Student: Which surface of the target, a molybdopterin-dependent oxidoreductase, does this 75-residue minibinder cover?

Target: MTDLETHEVPASVSTDDWRLQITGAVERPRQYTEGEIRESRLETFTQDFECVEGWVATGLDWKGVRVGTLLDEADPVDEGYGLVRSMDEGYACSFRLDRLRDAVVALEVDGEALPVEHGGPARLVPTDDGRDCWESVKWVTEIQISEEEPTKDDTASDIALSRID

Starting binder: SLSSEQIDQMLLEEMRSLNEQIKAALRAGDFDRTAELSIQFKYVLIEARDRGMNTSEFDDLDEVANTFIANAPKY

The two are predicted to dock like this:
């Protein structure tokens, strides 16, 4: 049995009452329902998705909200970082704010709502050339803004090491 | 042929070895390798549990493995 053909959905993932929070070093913290995000200006774009072990799903049509659009409403610090947190509490990725602004919180792929096993209801889709596929955070629930780079116990690697080191 | 006790000891040593390898992969930022090792660990863990071994030493590693398997960038 190939080790990467299965999709696990953590028990902590719930699609019924999903919210996206913008928190931290912002003047106006925000909380959005899926409906509120769909009322904003959604963008569509085509981008390949590199899977683990280098497999590439080509030509995926993503639809979602540009993170910069949401951040503009929250009025964040001028320079800083964003920690993008999953409903799976063990998983979070840190981004420089300028990179994060260009990323998309995708609600749909190929004209359909994202399946939960693929990160639905909302998945982060970085768009820059330096992107890493592990940065495409599934089940996004919070974007926490800070002036300083997130530190130990905040990101996936550090959380894991603190538990098993 | 191996005794039941020898098999249990081999599985225990493999899980401890995987723990060290996963820590090394995490420190290197190698999440592809972390996920691969996590899957290997799950197979060994399943065998150990099927044999009735006490696997509580690995509960934290199991949670880490679940995280990297669930969040692996798949499509």
């Amino acid at each position: 049995m190939t080790d990467l053909e299965t999709h696990e959905v953590p028990a902590s993932v719930s699609t019924d009452d999903w919210r996206l929070q913008i928190t931290g070093a912002v003047e106006r913290p925000r909380q959005y329902t899926e409906g509120e995000i769909r009322e904003s200006r959604l963008e569509t774009f085509t981008q390949d998705f590199e899977c683990v072990e280098g497999w590439v799903a080509t030509g995926l049509d993503w639809k979602g909200v540009r993170v910069g659009t949401l951040l503009d409403e929250a009025d964040p610090v001028d320079e800083g970082y964003g920690l993008v947190r999953s409903m799976d509490e063990g998983y979070a990725c840190s981004f420089r704010l300028d990179r994060l602004r260009d990323a998309v919180v995708a609600l749909e792929v190929d004209g359909e709502a994202l399946p939960v096993e693929h990160g639905g209801p909302a998945r982060l889709v970085p768009t820059d050339d330096g992107r890493d596929c592990w940065e495409s955070v599934k089940w996004v629930t919070e974007i926490q803004i800070s002036e300083e780079e997130p530190t130990k116990d905040d990101t996936a690697s550090d959380i894991a090491l603190s538990r098993i080191d | 042929s191996l005794s039941s006790e020898q098999i249990d000891q081999m599985l225990l040593e493999e899980m401890r070895s995987l723990n060290e390898q996963i820590k090394a992969a995490l420190r290197a930022g190698d999440f592809d390798r972390t996920a691969e090792l996590s899957i290997q660990f799950k197979y060994v863990l399943i065998e150990a549990r099927d044999r009735g071994m006490n696997t509580s030493e690995f509960d934290d590693l199991d949670e880490v493995a679940n995280t990297f398997i669930a969040n692996a960038p798949k499509y």

Tutor: The binder's three helices cover the target's W134 and its helical stretch from A156 to I164. The third helix also reaches target D88 and Y91, and the tail lies along strands bearing target F49, V52 and L60. Every structure and binding outcome here is computed rather than measured.

Student: What is E63Q+V64F+K74T likely to do to binding?

Tutor: Likely diminish it greatly. In the starting binder, E63 forms a salt bridge with target R163, V64 nestles against target A160, R163 and I164, and K74 touches target H7. The variant cannot be placed reliably. Losing the charge pair or crowding valine's site with a ring could be responsible.

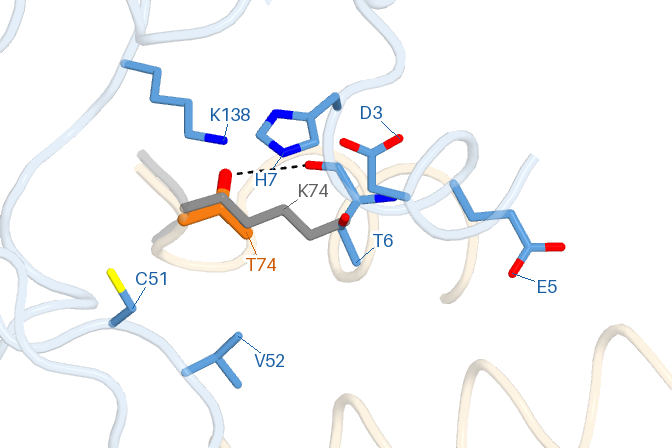
K74T, with the old side chain gray, the new one orange, and target residues including T6, H7 and K138 blue. Throughout, dashed lines are the polar contacts of just the one model drawn; some don't hold up in repeat predictions, and the text doesn't count them.

Student: Does L26K+F31L+L61H represent an improvement in binding?

Tutor: No, a large predicted regression. Binder L26 lies against target A160 and L161, and L61 against target I164; neither replacement holds a steady contact. L31 keeps target W134 but loses S157, while binder K23 and R27 slip off target L161. Polar side chains seem poorly suited to this greasy helix face.

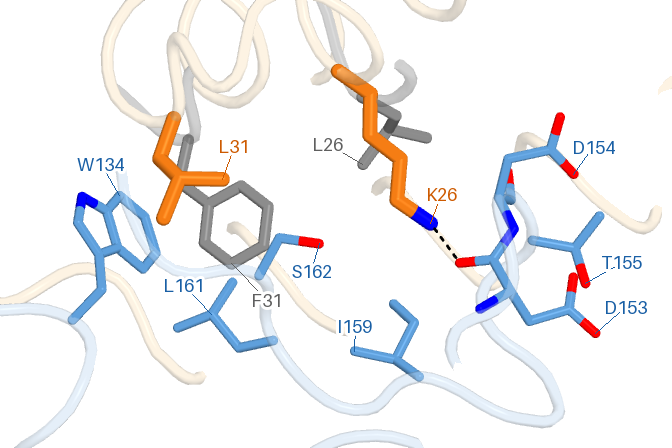
L26K and F31L, with target W134, I159 and L161.

Student: Is F68I+A70L+A72K good or bad news for binding?

Tutor: Bad news: predicted binding suffers. I68 retains target W134 but misses A156, which phenylalanine reaches, and L70 loses target W139. K72 trades a backbone hydrogen bond to target K138 for a salt bridge with target E53, which apparently does not cover the losses.

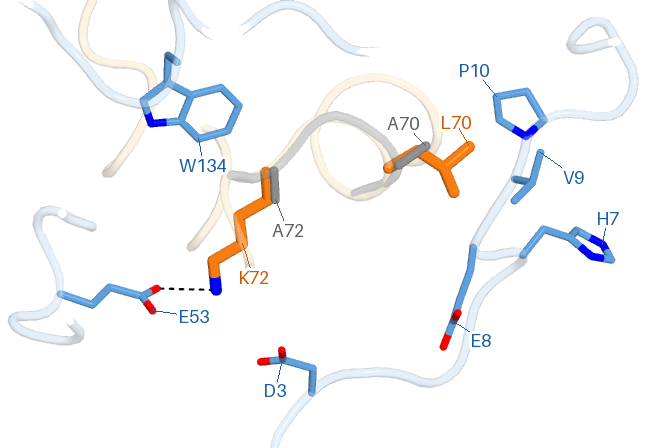
A70L and A72K, with target E8, P10, E53 and W134.

Student: How does L26N+L61D+V64M alter the way the binder recognises the target?

Tutor: Modelled recognition worsens sharply, and no dependable arrangement emerges. The original side chains together cover target A160, L161 and I164. Asparagine and aspartate are costly to strip of water, so they plausibly undermine that nonpolar seam.

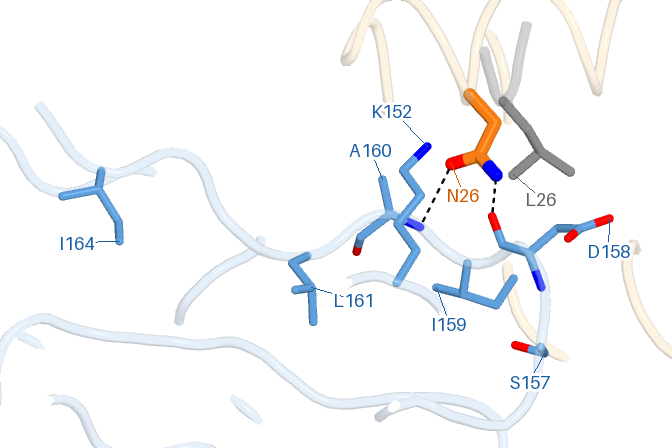
L26N, with target S157, A160 and L161.

Student: In which direction does P73G+Y75P shift affinity?

Tutor: Neither; affinity is likely about unchanged. P73 rests against target F49, V52, C133 and W134 and hydrogen-bonds to V52 through the backbone, whereas glycine only grazes the surface. P75 exchanges tyrosine's contacts with target F49, L60, V109 and H118 for W55 and a backbone hydrogen bond to H118. The tail appears able to rearrange at little cost. The starting design remains the running best.

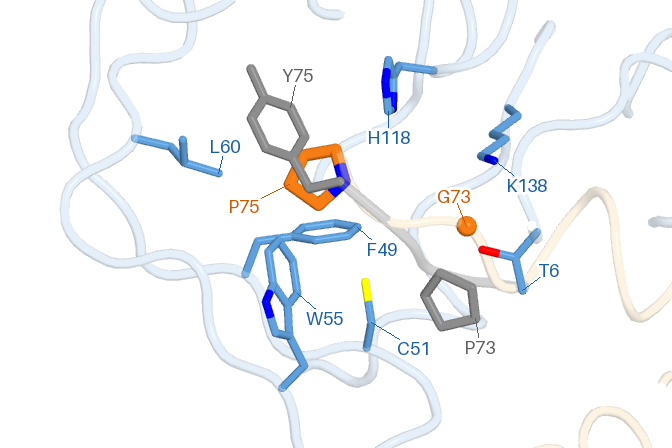
Y75P and P73G, with target F49, W55, L60 and H118.

Student: Would L26N+F31Q bind any differently from the running best?

Tutor: Yes, it is predicted to bind far more weakly, without settling into a trustworthy position. Amides replace both the leucine against target A160 and L161 and the ring against target W134 and S157. This suggests that at least one of these sites needs a hydrophobic side chain.

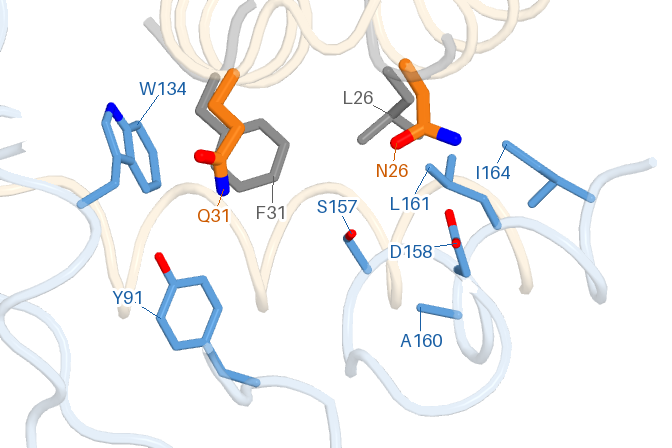
F31Q and L26N, with target W134, S157, A160 and L161.

Student: What is I39Y+Y43M+V64M likely to do to binding?

Tutor: Likely diminish it. Y39 leans on target L4, which isoleucine only brushes, and binder position 43 has no lasting target contact either way. M64 keeps target A160 and I164 but loses R163. Compact valine may fit better, although changes within the binder's own fold could also matter.

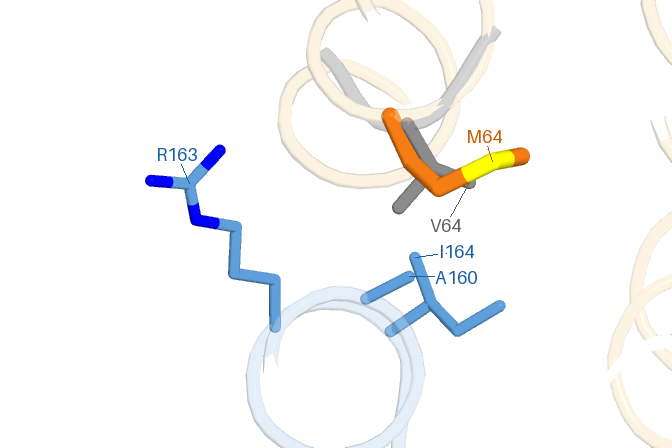
V64M, with target A160, R163 and I164.

Student: Does N71H+A72I+P73G improve binding?

Tutor: No, the prediction is a regression. H71 preserves asparagine's hydrogen bond to target D88 and adds contact with W139. However, I72 loses the backbone hydrogen bond to target K138, G73 gives up proline's contacts, and binder D32 and A35 leave target W134. Those losses may outweigh new contacts farther along the tail.

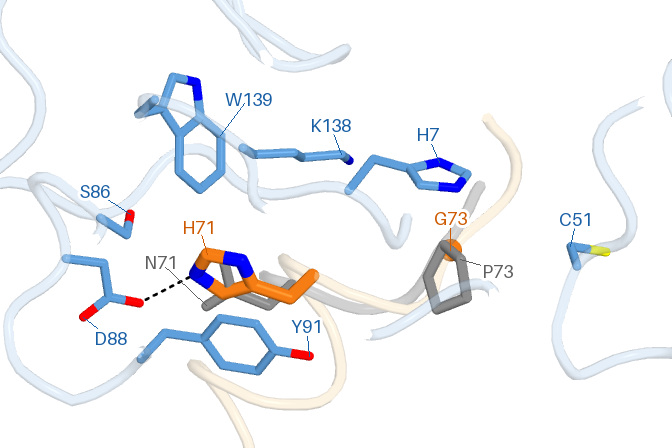
N71H and P73G, with target C51, D88, Y91 and W139.

Student: Is L26K+F31T good or bad news for binding?

Tutor: Very bad news: computed binding falls steeply, leaving no credible bound structure. Lysine brings a charge to leucine's place beside target A160 and L161, and threonine offers target W134 much less surface than phenylalanine. Lost hydrophobic cover is again the likely explanation.

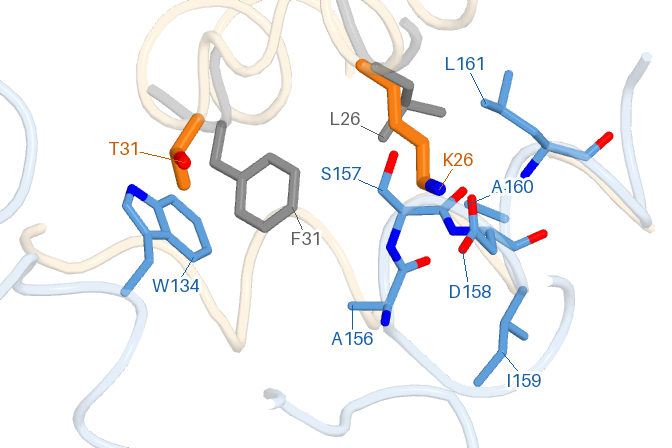
L26K and F31T laid onto the earlier design's pose, with target W134, S157, A160 and L161.

Student: How does F68Y+Y75S alter recognition?

Tutor: Predicted recognition is essentially unchanged. Y68 keeps a ring against target W134 and hydrogen-bonds to the backbone of target S157. S75 swaps tyrosine's nonpolar contacts for hydrogen bonds with target H118 and K138, while binder P73 releases target V52. The polar gains may roughly balance the losses.

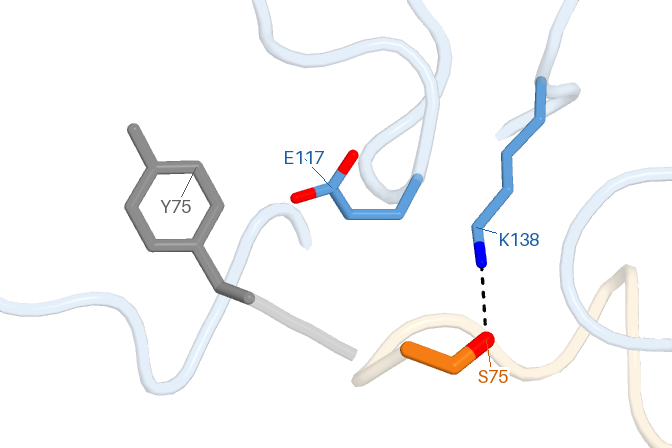
Y75S, with the old binder laid onto the new pose, beside target E117 and K138.

Student: Which way does F31H+F68L+P73A move affinity?

Tutor: Downward; affinity likely drops. H31 and L68 still meet target W134 but lose S157 and A156 respectively, and A73 retains little of proline's contact. Binder D32 and A35 also part from target W134. The two phenylalanines may enclose that tryptophan better, though neither is tested alone.

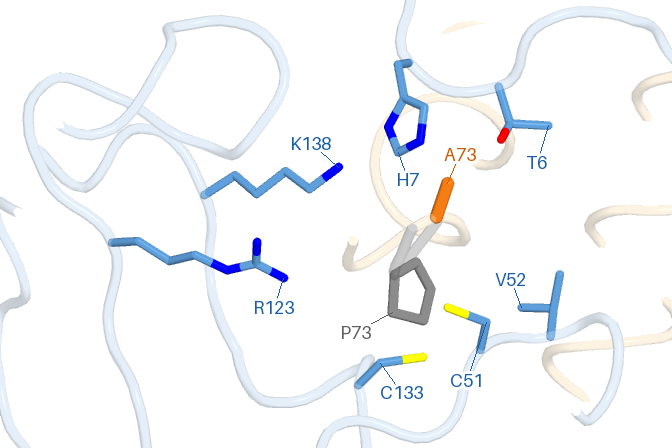
P73A, with target T6, H7, V52 and K138.

Student: Would D32R+F68Y bind any differently from the running best?

Tutor: Yes, more weakly, by the prediction. R32 abandons aspartate's hydrogen bond to target W134 for one to the backbone of target V52. Y68 stays against W134 and bonds to the target backbone at A156 and S157. Since F68Y is tolerated alongside Y75S, suspicion falls on D32R, without proof. The starting design still stands.

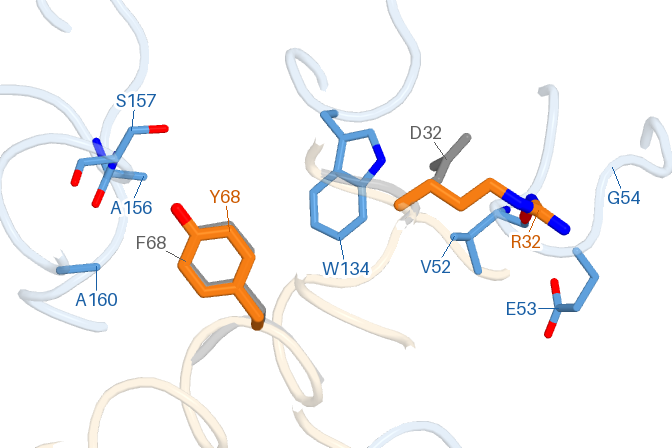
F68Y and D32R, with target V52, W134, A156 and S157.

Student: What is N71H+Y75F likely to do to binding?

Tutor: Likely enhance it, and this becomes the running best. H71 keeps the hydrogen bond to target D88 and the contact with Y91, while its ring also reaches target W139. Binder T67 gains a hydrogen bond to D88 too. F75 sits among target L60, V109 and now W62, nonpolar neighbours that may favor dropping tyrosine's hydroxyl. Neither mutation earns sole credit, and N71H also appears in a losing variant, so its companions seem to matter.

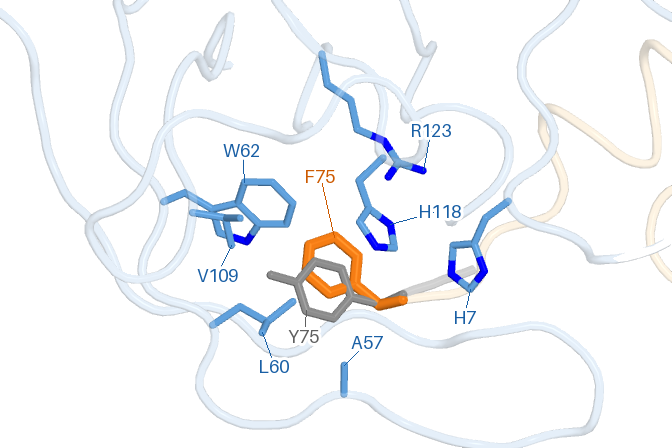
Y75F, with target L60, W62, V109 and H118.

Student: Does adding M15R+N19K+T34V represent an improvement?

Tutor: Yes, a predicted improvement, and all three carry forward. N19 scarcely reaches target I164, whereas the longer K19 lies against it and hydrogen-bonds to its backbone. That may secure the end of the target helix, although binder D60 loses touch with target R163. Binder positions 15 and 34 have no stable target contact before or after, so contacts cannot reveal their contribution.

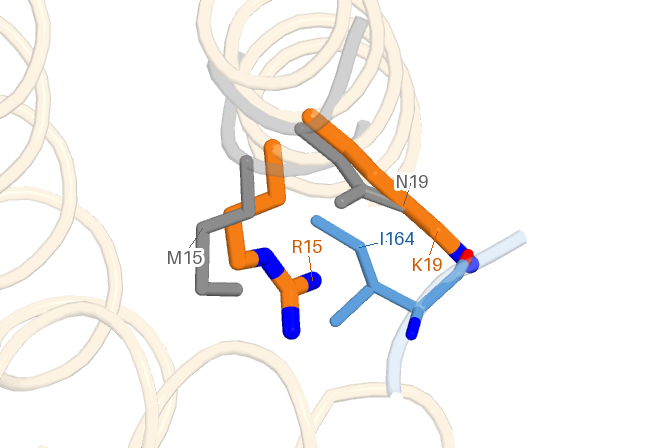
N19K and M15R, with target I164.

Student: Is K23N+L61M+H71Y good or bad news for binding?

Tutor: Bad news: binding is expected to fall far below the running best. N23 loses lysine's salt bridge with target D165, and M61 only skims target I164, where leucine sits firmly. Y71 spreads more widely, hydrogen-bonding to target S86 and the K138 backbone, but both it and binder T67 lose their hydrogen bonds to target D88. Broader contact apparently cannot replace those particular interactions.

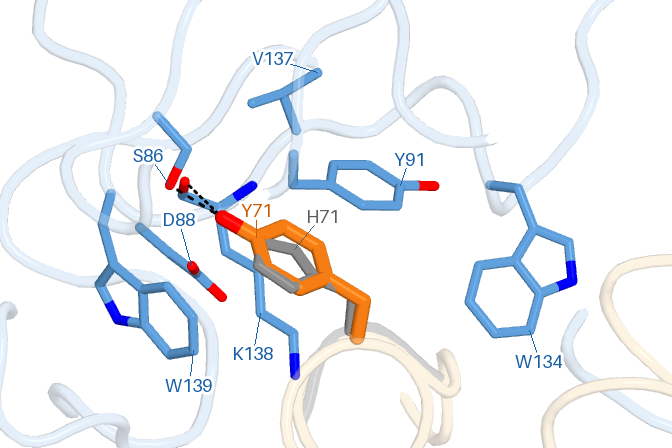
H71Y, with target S86, D88, Y91, K138 and W139.

Student: How does L26F+R27K+P73Q alter recognition?

Tutor: Modelled recognition worsens greatly, and the binder's placement is too uncertain to read new contacts. In the running best, L26 and R27 meet target L161, R27 pairs with target D165, and P73 lies by target V52 and W134. Phenylalanine is hydrophobic, so shape may also matter at binder position 26, but either other mutation could contribute.

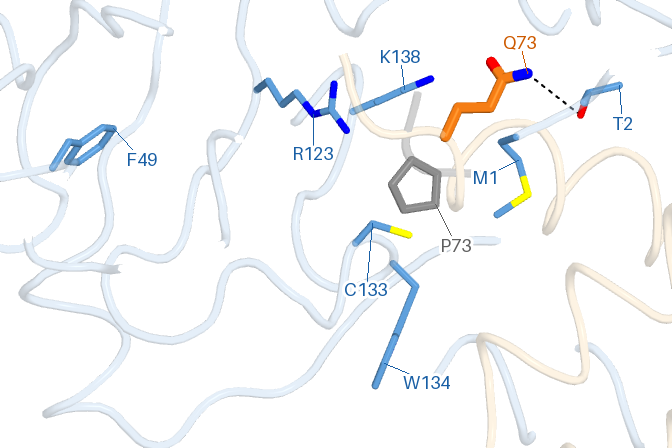
P73Q, with target F49, C133 and W134.

Student: Which design is best overall?

Tutor: The one carrying M15R+N19K+T34V+N71H+Y75F. It is predicted to bind far better than the start, with a confidently modelled interface.

Final binder: SLSSEQIDQMLLEERRSLKEQIKAALRAGDFDRVAELSIQFKYVLIEARDRGMNTSEFDDLDEVANTFIAHAPKF

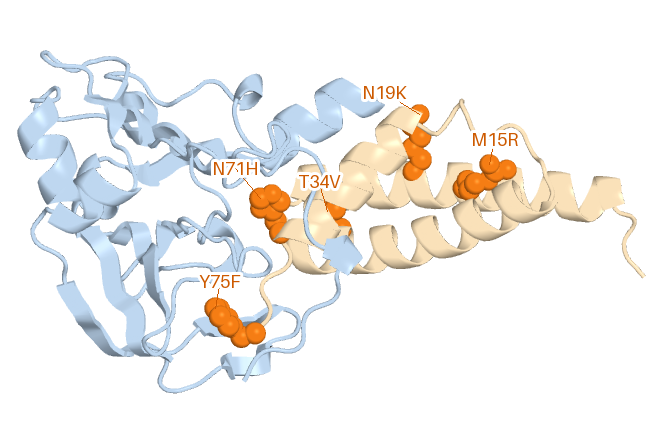
The whole final complex, with the target pale blue, the binder pale orange and side chains that differ from the start as orange spheres.

Student: What does this target want from a binder?

Tutor: The predictions favor a hydrophobic centre with specific polar partners around it, though grouped mutations make each preference an inference. Against target A160, L161 and I164, they favor aliphatic binder residues L26, L61 and V64. Beside these sit long, positive side chains: binder K23 and R27 for target D165, and K19 for the backbone of target I164.

Around target W134, they favor aromatic rings at binder positions 31 and 68, with D32 accepting a hydrogen bond. Binder T67 and H71 suit target D88, and F75 suits the patch at target L60, W62 and V109, although the tail tolerates some rearrangement.

They disfavor polar or charged replacements at binder positions 26, 31 and 61, smaller aliphatic side chains at 68, and combinations that sacrifice the bonds to target D88, W134 or D165, even when new contacts appear elsewhere.